Target, UPF0235 protein Desac_0267 from bacteria: MEWLLPTRTGYFLRIHVVPGAASNQIMGPHGDRLKIRIAAAPEKGAANKELLNYLAKCLGLPKNRLHLKSGAQDRVKVVEVVGLAPEVQERLQALWPSVSS

Starting minibinder, 93 residues: SEERRELVRKKMREAKREMTKAVKLAQALAAAGKEKEADKILDKPIEEEFLRKVTDASEKYRKGEMSTEEAVKVFEDLKKDVQKGIEKLKKLQ

A model of the two together, with the target as the first chain:
């Protein structure tokens, strides 16, 4: 999965955000990123908060385990997920299962 | 052309695969009580700089601001730098 990179203490998620959507939805891989529709205004702060909330819910993690590492003012973003627990890795892979690989 | 775009994607994948190897080695060293030694070779600033360089090159290439040859060189250089780190990490095992 080109959108998922492990780190010493967790993972980087490489994301392309589409703001202003009717609902939050993971759309799948696009190039080297995971494309995600976000139900928030295009304003940078609103989309960023909603992205982190949505990912925390999908992963079943507290929000303080997720950090926006880059792209605060850009659609091209990187989110850090803190922690290496095996269930976290499985949930990250389940965001878009590699059944077509 | 599509062949040239696939070459760039291949080189980017190769660099990212090497970083994954380096991260797994550093994780194993930390679990074995050698975290400080592993940090000298691969720490959070180094991981973030790798990510920044991959992101910058991939975006410039997509926008037509970087040639195929320039993008391939960036990813090949990243791969080589990571491989040097892997060699150092292996010595700590």
């Amino acid at each position: 999965m080109e959108w998922l990179l492990p780190t010493r203490t967790g993972y980087f998620l490489r994301i392309h955000v589409v703001p202003g959507a009717a609902s939050n939805q993971i759309m799948g891989p696009h190039g080297d990123r995971l494309k995600i529709r976000i139900a928030a205004a295009p304003e940078k702060g609103a989309a960023n908060k909603e992205l982190l909330n949505y990912l925390a819910k999908c992963l079943g993690l507290p929000k303080n385990r997720l950090h926006l590492k880059s792209g605060a003012q850009d659609r091209v973003k990187v989110v850090e997920v803190v922690g290496l627990a095996p269930e976290v890795q499985e949930r990250l892979q389940a965001l878009w299962p590699s059944v077509s690989s | 052309s599509e062949e040239r775009r696939e070459l760039v994607r291949k080189k980017m994948r190769e660099a990212k695969r090497e970083m994954t190897k380096a991260v797994k080695l550093a994780q194993a060293l930390a679990a074995a009580g050698k975290e400080k030694e592993a940090d000298k070779i691969l720490d959070k600033p180094i991981e973030e700089e790798f990510l920044r360089k991959v992101t910058d090159a991939s975006e410039k290439y997509r926008k037509g601001e970087m040639s195929t040859e320039e993008a391939v060189k960036v990813f090949e250089d990243l791969k080589k730098d990571v491989q040097k780190g892997i060699e150092k990490l292996k010595k700590l095992q």

The site centers on the target's Leu5 and Pro6, the following loop with Thr7 and Arg8, and a strand surface bearing Phe12, Arg14 and Val78. Charged target residues Glu2, Asp32, Lys69 and Glu80 surround it. The binder approaches mainly with helices 1 and 3. All structures and binding effects here are model predictions, not experimental findings. Each round modifies the template, the best design so far.

Round 1 makes A26D and E47S, and predicted affinity decreases. Binder Asp26 forms a salt bridge with target Arg8, but the short Ser47 gives up glutamate's packing and backbone hydrogen bond to that residue. The new charge pair may not repay the looser hold on the loop.

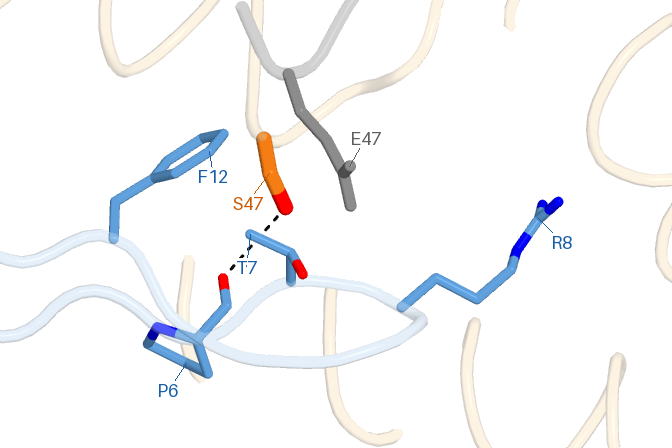
E47S beside target Thr7 and Arg8, with the old side chain gray, the new one orange and target residues blue. Throughout, dashed lines are the polar contacts of just the one model drawn; the description keeps to bonds found in a majority of the models.

Round 2 combines Q27W, E47P, L51I and T55D, and the calculation strongly disfavors it. No reliable complex emerges. All four original residues touch the target, and proline may distort helix 3, but no single cause can be assigned.

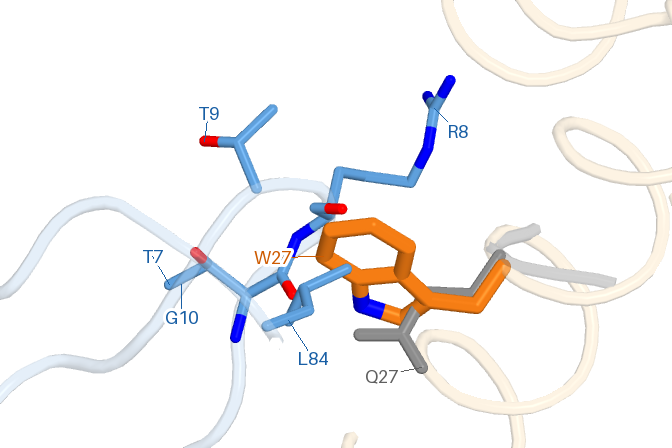
Q27W, overlaid on the template's pose, near target Thr7, Arg8 and Leu84.

In round 3, K16M, L42V, K44Q and E47I make predicted binding much stronger. Binder Met16 rests on target Leu5, and Gln44 hydrogen-bonds to target Thr7, Thr9 and the Arg8 backbone. Each replaces a lysine near a positive target residue (Arg14 and Lys69, respectively), so reduced repulsion plausibly contributes. Binder Ile47 lies against the loop, while Val42 keeps the backbone hydrogen bond to target Arg8. All four substitutions enter the template.

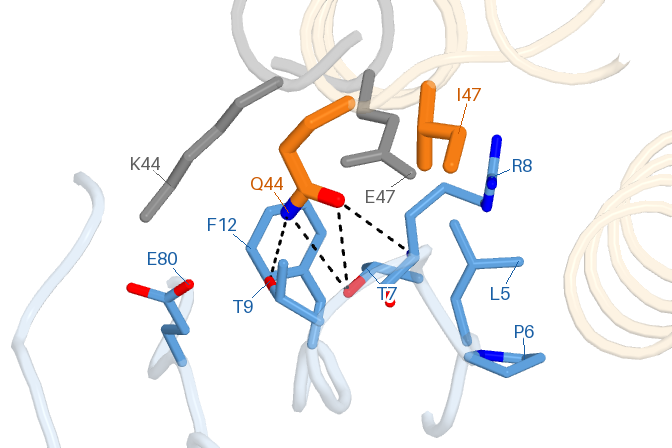
K44Q and E47I with target Thr7, Arg8, Thr9 and Glu80.

Round 4 tries M12I and E48K, and predicted affinity falls sharply. The binder docks differently, losing position 12's contact with target Asp32 and Glu48's salt bridge to target Lys69. Reversing the charge opposite that lysine is a likely cause.

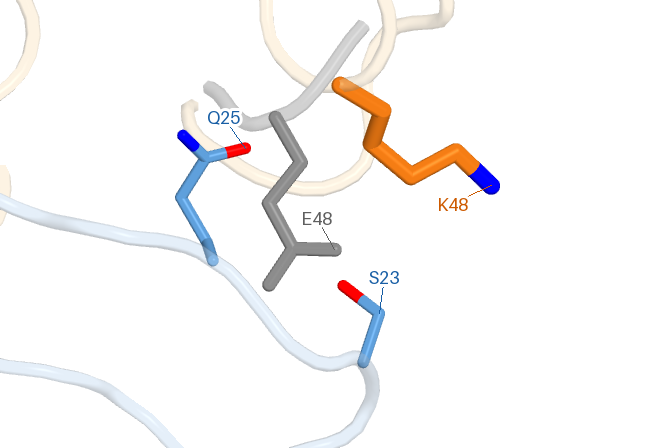
E48K near target Ser23 and Gln25, with the old binder overlaid on the new pose.

Round 5, with R13K, D43G, I47V and E59Q, underperforms badly in silico. Binder Lys13 lacks arginine's salt bridge to target Glu2, and the smaller Val47 touches target Phe12 instead of the loop. The backbone hydrogen bonds with target Arg8 also disappear, perhaps because Gly43 loosens the binder's own loop.

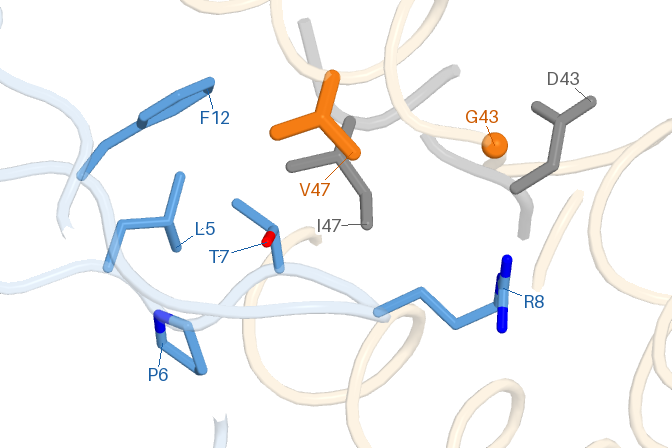
I47V and D43G near target Thr7, Arg8 and Phe12.

Round 6 introduces M12L, D39E, I47P and S58A; predicted binding is far weaker. There is no dependable pose to inspect. As in round 2, proline at 47 is a suspect, since it lacks the backbone NH used in helical hydrogen bonding.

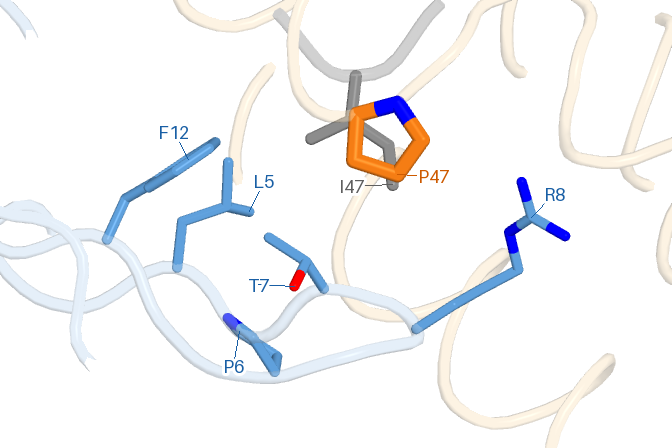
I47P with target Thr7, Arg8 and Phe12.

Round 7 pairs Q27R with S58I and is favored by the calculation. Binder Arg27 keeps glutamine's hydrogen bond to the target's Thr7 backbone and, being longer, also reaches the Gly10 backbone and lies against Leu84. Binder Ile58 packs against target Asp32, which serine only grazes. Either could help, and both carry forward.

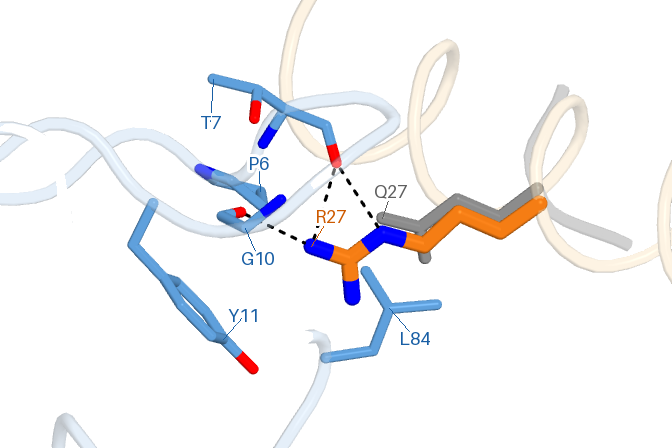
Q27R beside target Thr7, Gly10 and Leu84.

With R13N, T20F, D39W and L51W in round 8, predicted affinity decreases steeply. The binder finds no convincing placement. Target Glu2 and Arg8 lose their charged partners, and tryptophan may be too large where binder Leu51 fits among target Leu5, Phe12, Arg14 and Val78.

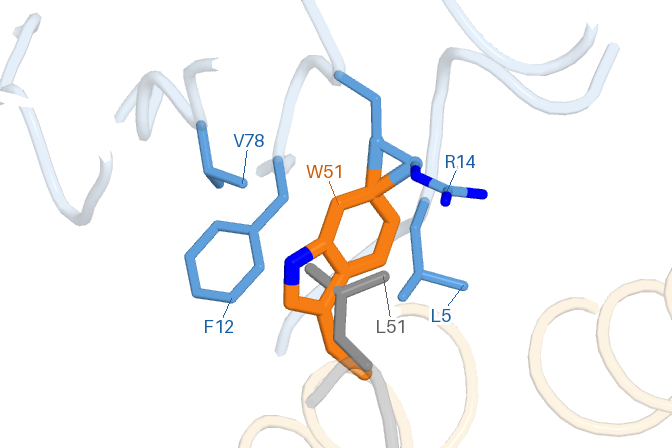
L51W with target Leu5, Phe12, Arg14 and Val78.

Round 9 tests R13H, E35T, Q44L and R62Q, which are strongly disfavored by the calculation. Binder Leu44 touches target Thr7 and Phe12, but its nonpolar side chain cannot replace glutamine's hydrogen bonds. Salt bridges from binder Arg13 and Arg62 to target Glu2 and Asp32 vanish too.

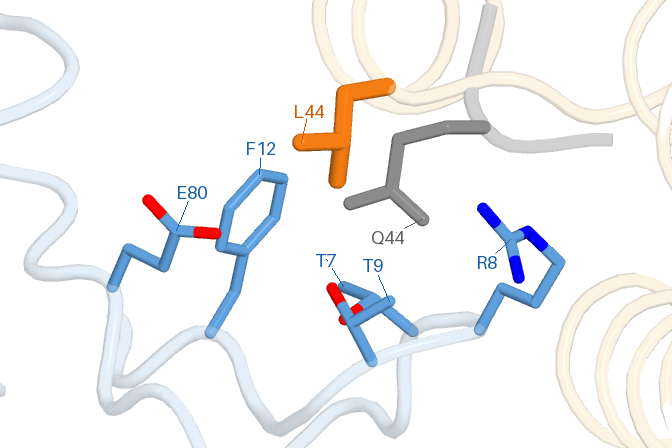
Q44L beside target Thr7, Arg8, Thr9 and Phe12.

In round 10, Q44L and I47G give much weaker predicted binding. Binder Leu44 makes no lasting contact, Gly47 only brushes the target, and Val42 loses its backbone bond to target Arg8. Together, the two original side chains appear to secure the target loop.

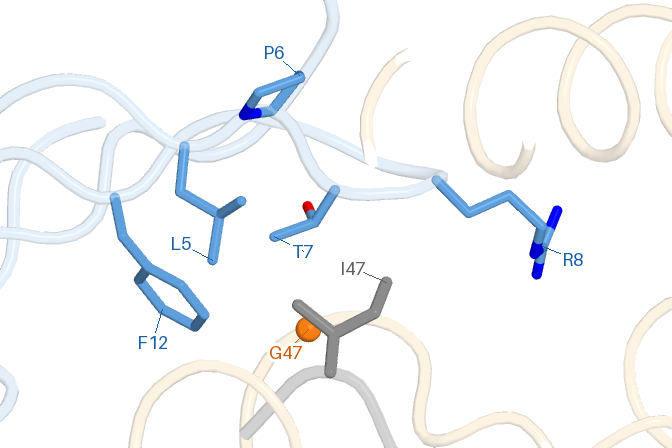
I47G near target Leu5, Thr7 and Phe12.

Round 11 makes M16F, A38F, Q44R and R62K, and the variant greatly underperforms in silico. The phenylalanines add packing against target Arg14 and Arg8. Binder Arg44, however, leaves the loop for a salt bridge with target Glu80, close to the target's positive Lys69, and binder Lys62 scarcely reaches target Asp32.

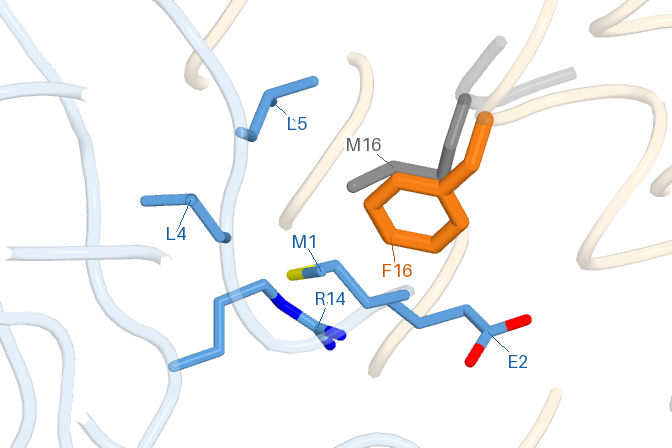
M16F with target Glu2, Leu5 and Arg14.

Round 12 brings M12L, K24Y, T55D and G85R, and predicted affinity increases. Where lysine has no stable contact, binder Tyr24 packs against target Pro6 and hydrogen-bonds to target Gln89. Binder Asp55 replaces threonine's hydrogen bond with salt bridges to target Arg14 and Arg33. These seem the likeliest contributors, since Leu12 keeps methionine's partners and Arg85 has none. The template takes all four.

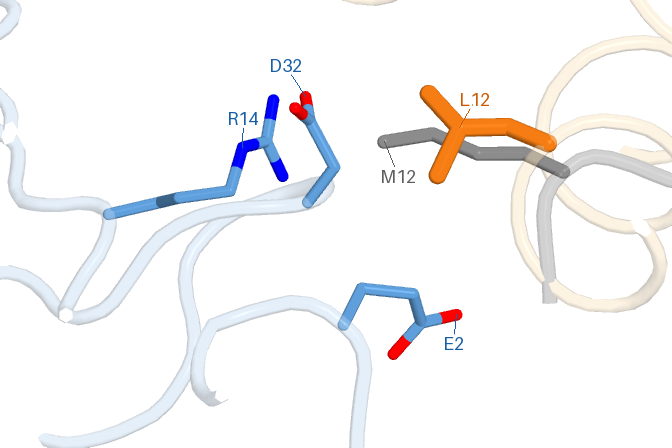
M12L beside target Glu2, Arg14 and Asp32.

Round 13 applies Y24T, E35Y, D39M and F50Y; predicted binding weakens greatly. The short binder Thr24 loses the tyrosine's contacts, and neutral Met39 touches target Arg8 without pairing with its charge. Hydrogen bonds to target Thr7 and Arg8 are lost as well.

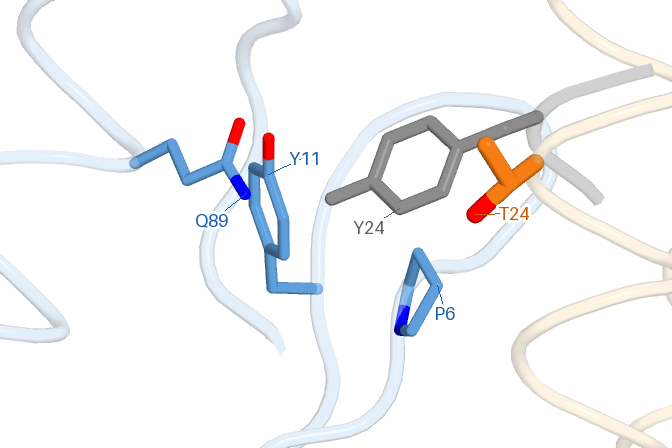
Y24T with target Pro6, Tyr11 and Gln89.

For V23M, E48A, F50I and D55H in round 14, predicted affinity drops a long way. No trustworthy pose is available to explain it. Removing the acids that face target Lys69, Arg14 and Arg33 may matter, as may crowding of target Pro6 by binder Met23.

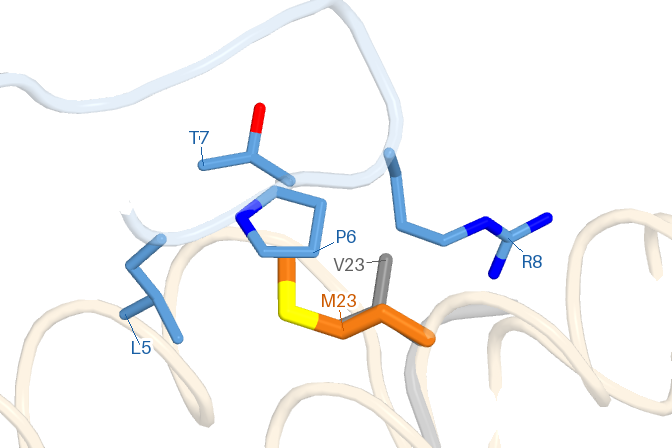
V23M, overlaid on the template's pose, near target Pro6 and Thr7.

Round 15 combines V42M, Q44K, T68D and K79L and is heavily disfavored by the calculation. Binder Lys44 returns to its starting arrangement near target Glu80 and Lys69, giving up glutamine's bonds to the loop, and Met42 loses the backbone bond to target Arg8. The helix 4 substitutions make no stable target contact.

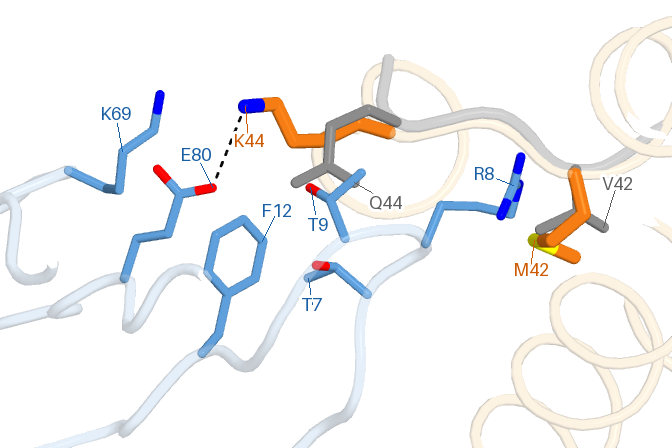
Q44K and V42M with target Arg8, Lys69 and Glu80.

In round 16, A26G, D39Y, V42I and L51F yield weaker predicted binding. Target Arg8 loses its contacts with binder positions 26 and 42, and its salt bridge shifts from position 39 to binder Asp43. Binder Phe51 retains target Leu5 and Phe12 but loses Arg14 and Val78, suggesting that a flat ring fits less well than leucine.

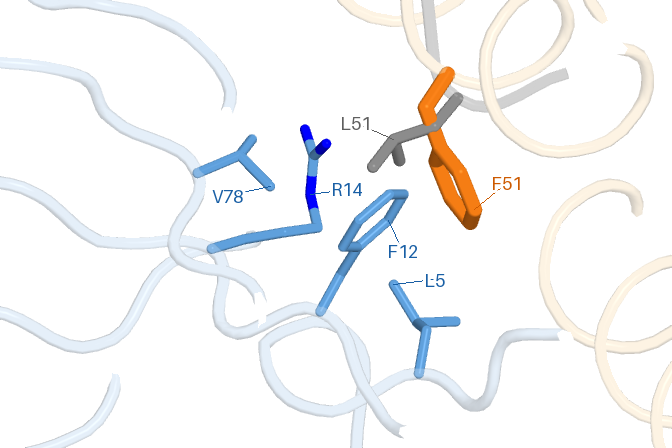
L51F among target Leu5, Phe12, Arg14 and Val78.

Round 17 pairs R13L with R27Y and underperforms by a wide margin in silico. Both new side chains touch the target, but the salt bridge to its Glu2 and the hydrogen bonds to its Thr7, Gly10 and Tyr11 are gone. Packing apparently cannot replace the arginines' polar contacts.

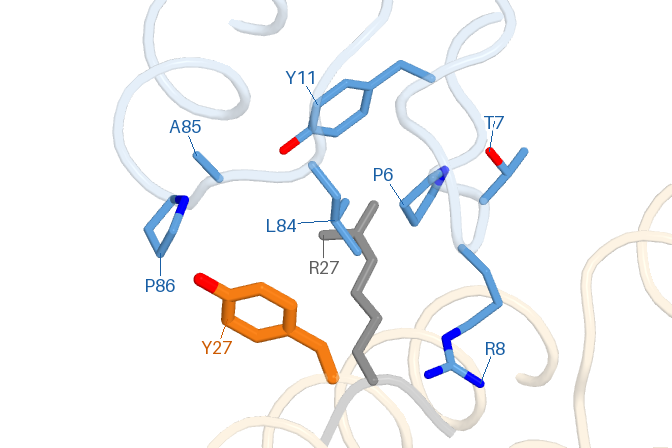
R27Y near target Thr7, Tyr11, Leu84 and Pro86.

Round 18 tries A38V and V42M, leaving predicted affinity about the same, so the template stays. Binder Val38 only grazes target Arg8, as alanine does, and Met42 preserves the backbone bond. Binder Gln44 loses its bond to target Thr9 at no evident cost. This tolerance of methionine points toward Q44K as the main liability in round 15.

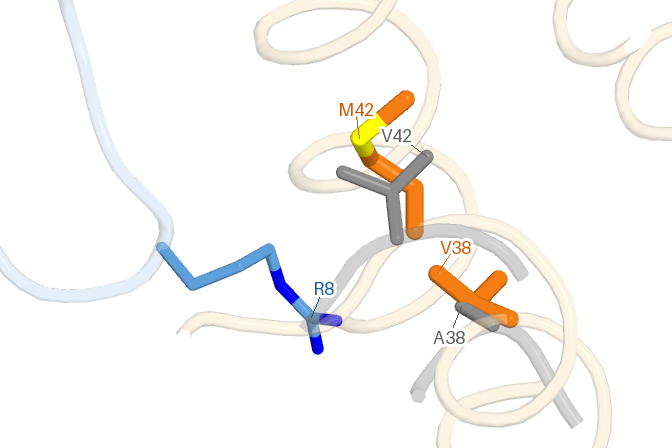
V42M and A38V beside target Arg8.

Round 19 makes V42K and L51M, and predicted binding is much weaker. Binder Lys42 loses contact with target Arg8, Gln44 lets go of target Thr7 and Thr9, and Met51 misses target Val78. Either the disturbed loop or the altered packing could be responsible.

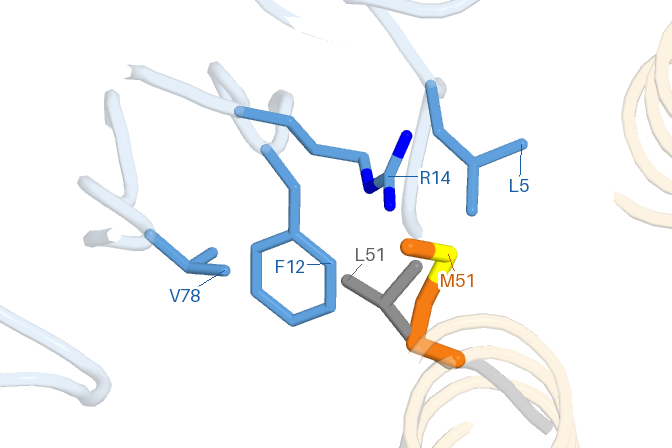
L51M with target Leu5, Phe12, Arg14 and Val78.

The best design overall is the round 12 template, which far outperforms the start in silico. It carries M12L, K16M, K24Y, Q27R, L42V, K44Q, E47I, T55D, S58I and G85R.

Final sequence: SEERRELVRKKLREAMREMTKAVYLARALAAAGKEKEADKIVDQPIIEEFLRKVDDAIEKYRKGEMSTEEAVKVFEDLKKDVQKRIEKLKKLQ

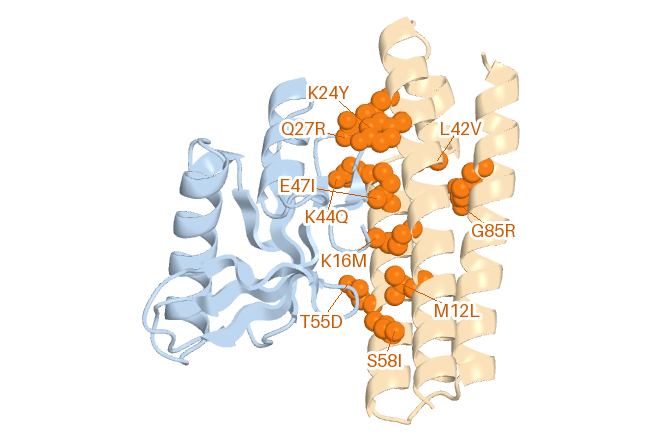
The final complex, with the target pale blue, the binder pale orange and side chains that differ from the start as orange spheres.

The predictions favor, above all, a binder that holds the target loop from Thr7 to Gly10. On the binder, that means hydrogen-bonding side chains at Gln44 and Arg27, a branched hydrophobe at Ile47, and an acidic Asp39 and the backbone of position 42 facing target Arg8. Nonpolar packing supports this hold: binder Met16 and Met19 cover target Leu5, binder Val23 and Tyr24 cover target Pro6, and binder Leu51 sits by target Phe12 and Val78. Complementary charges complete the interface, with binder Arg13, Glu48, Asp55 and Arg62 opposite target Glu2, Lys69, Arg14/Arg33 and Asp32, respectively.

The calculation disfavors variants with proline or smaller residues at 47, leucine or a positive charge at 44, replacements for Leu51, or nonpolar packing in place of established salt bridges. Because every round changes several residues, these preferences for individual positions remain inferences.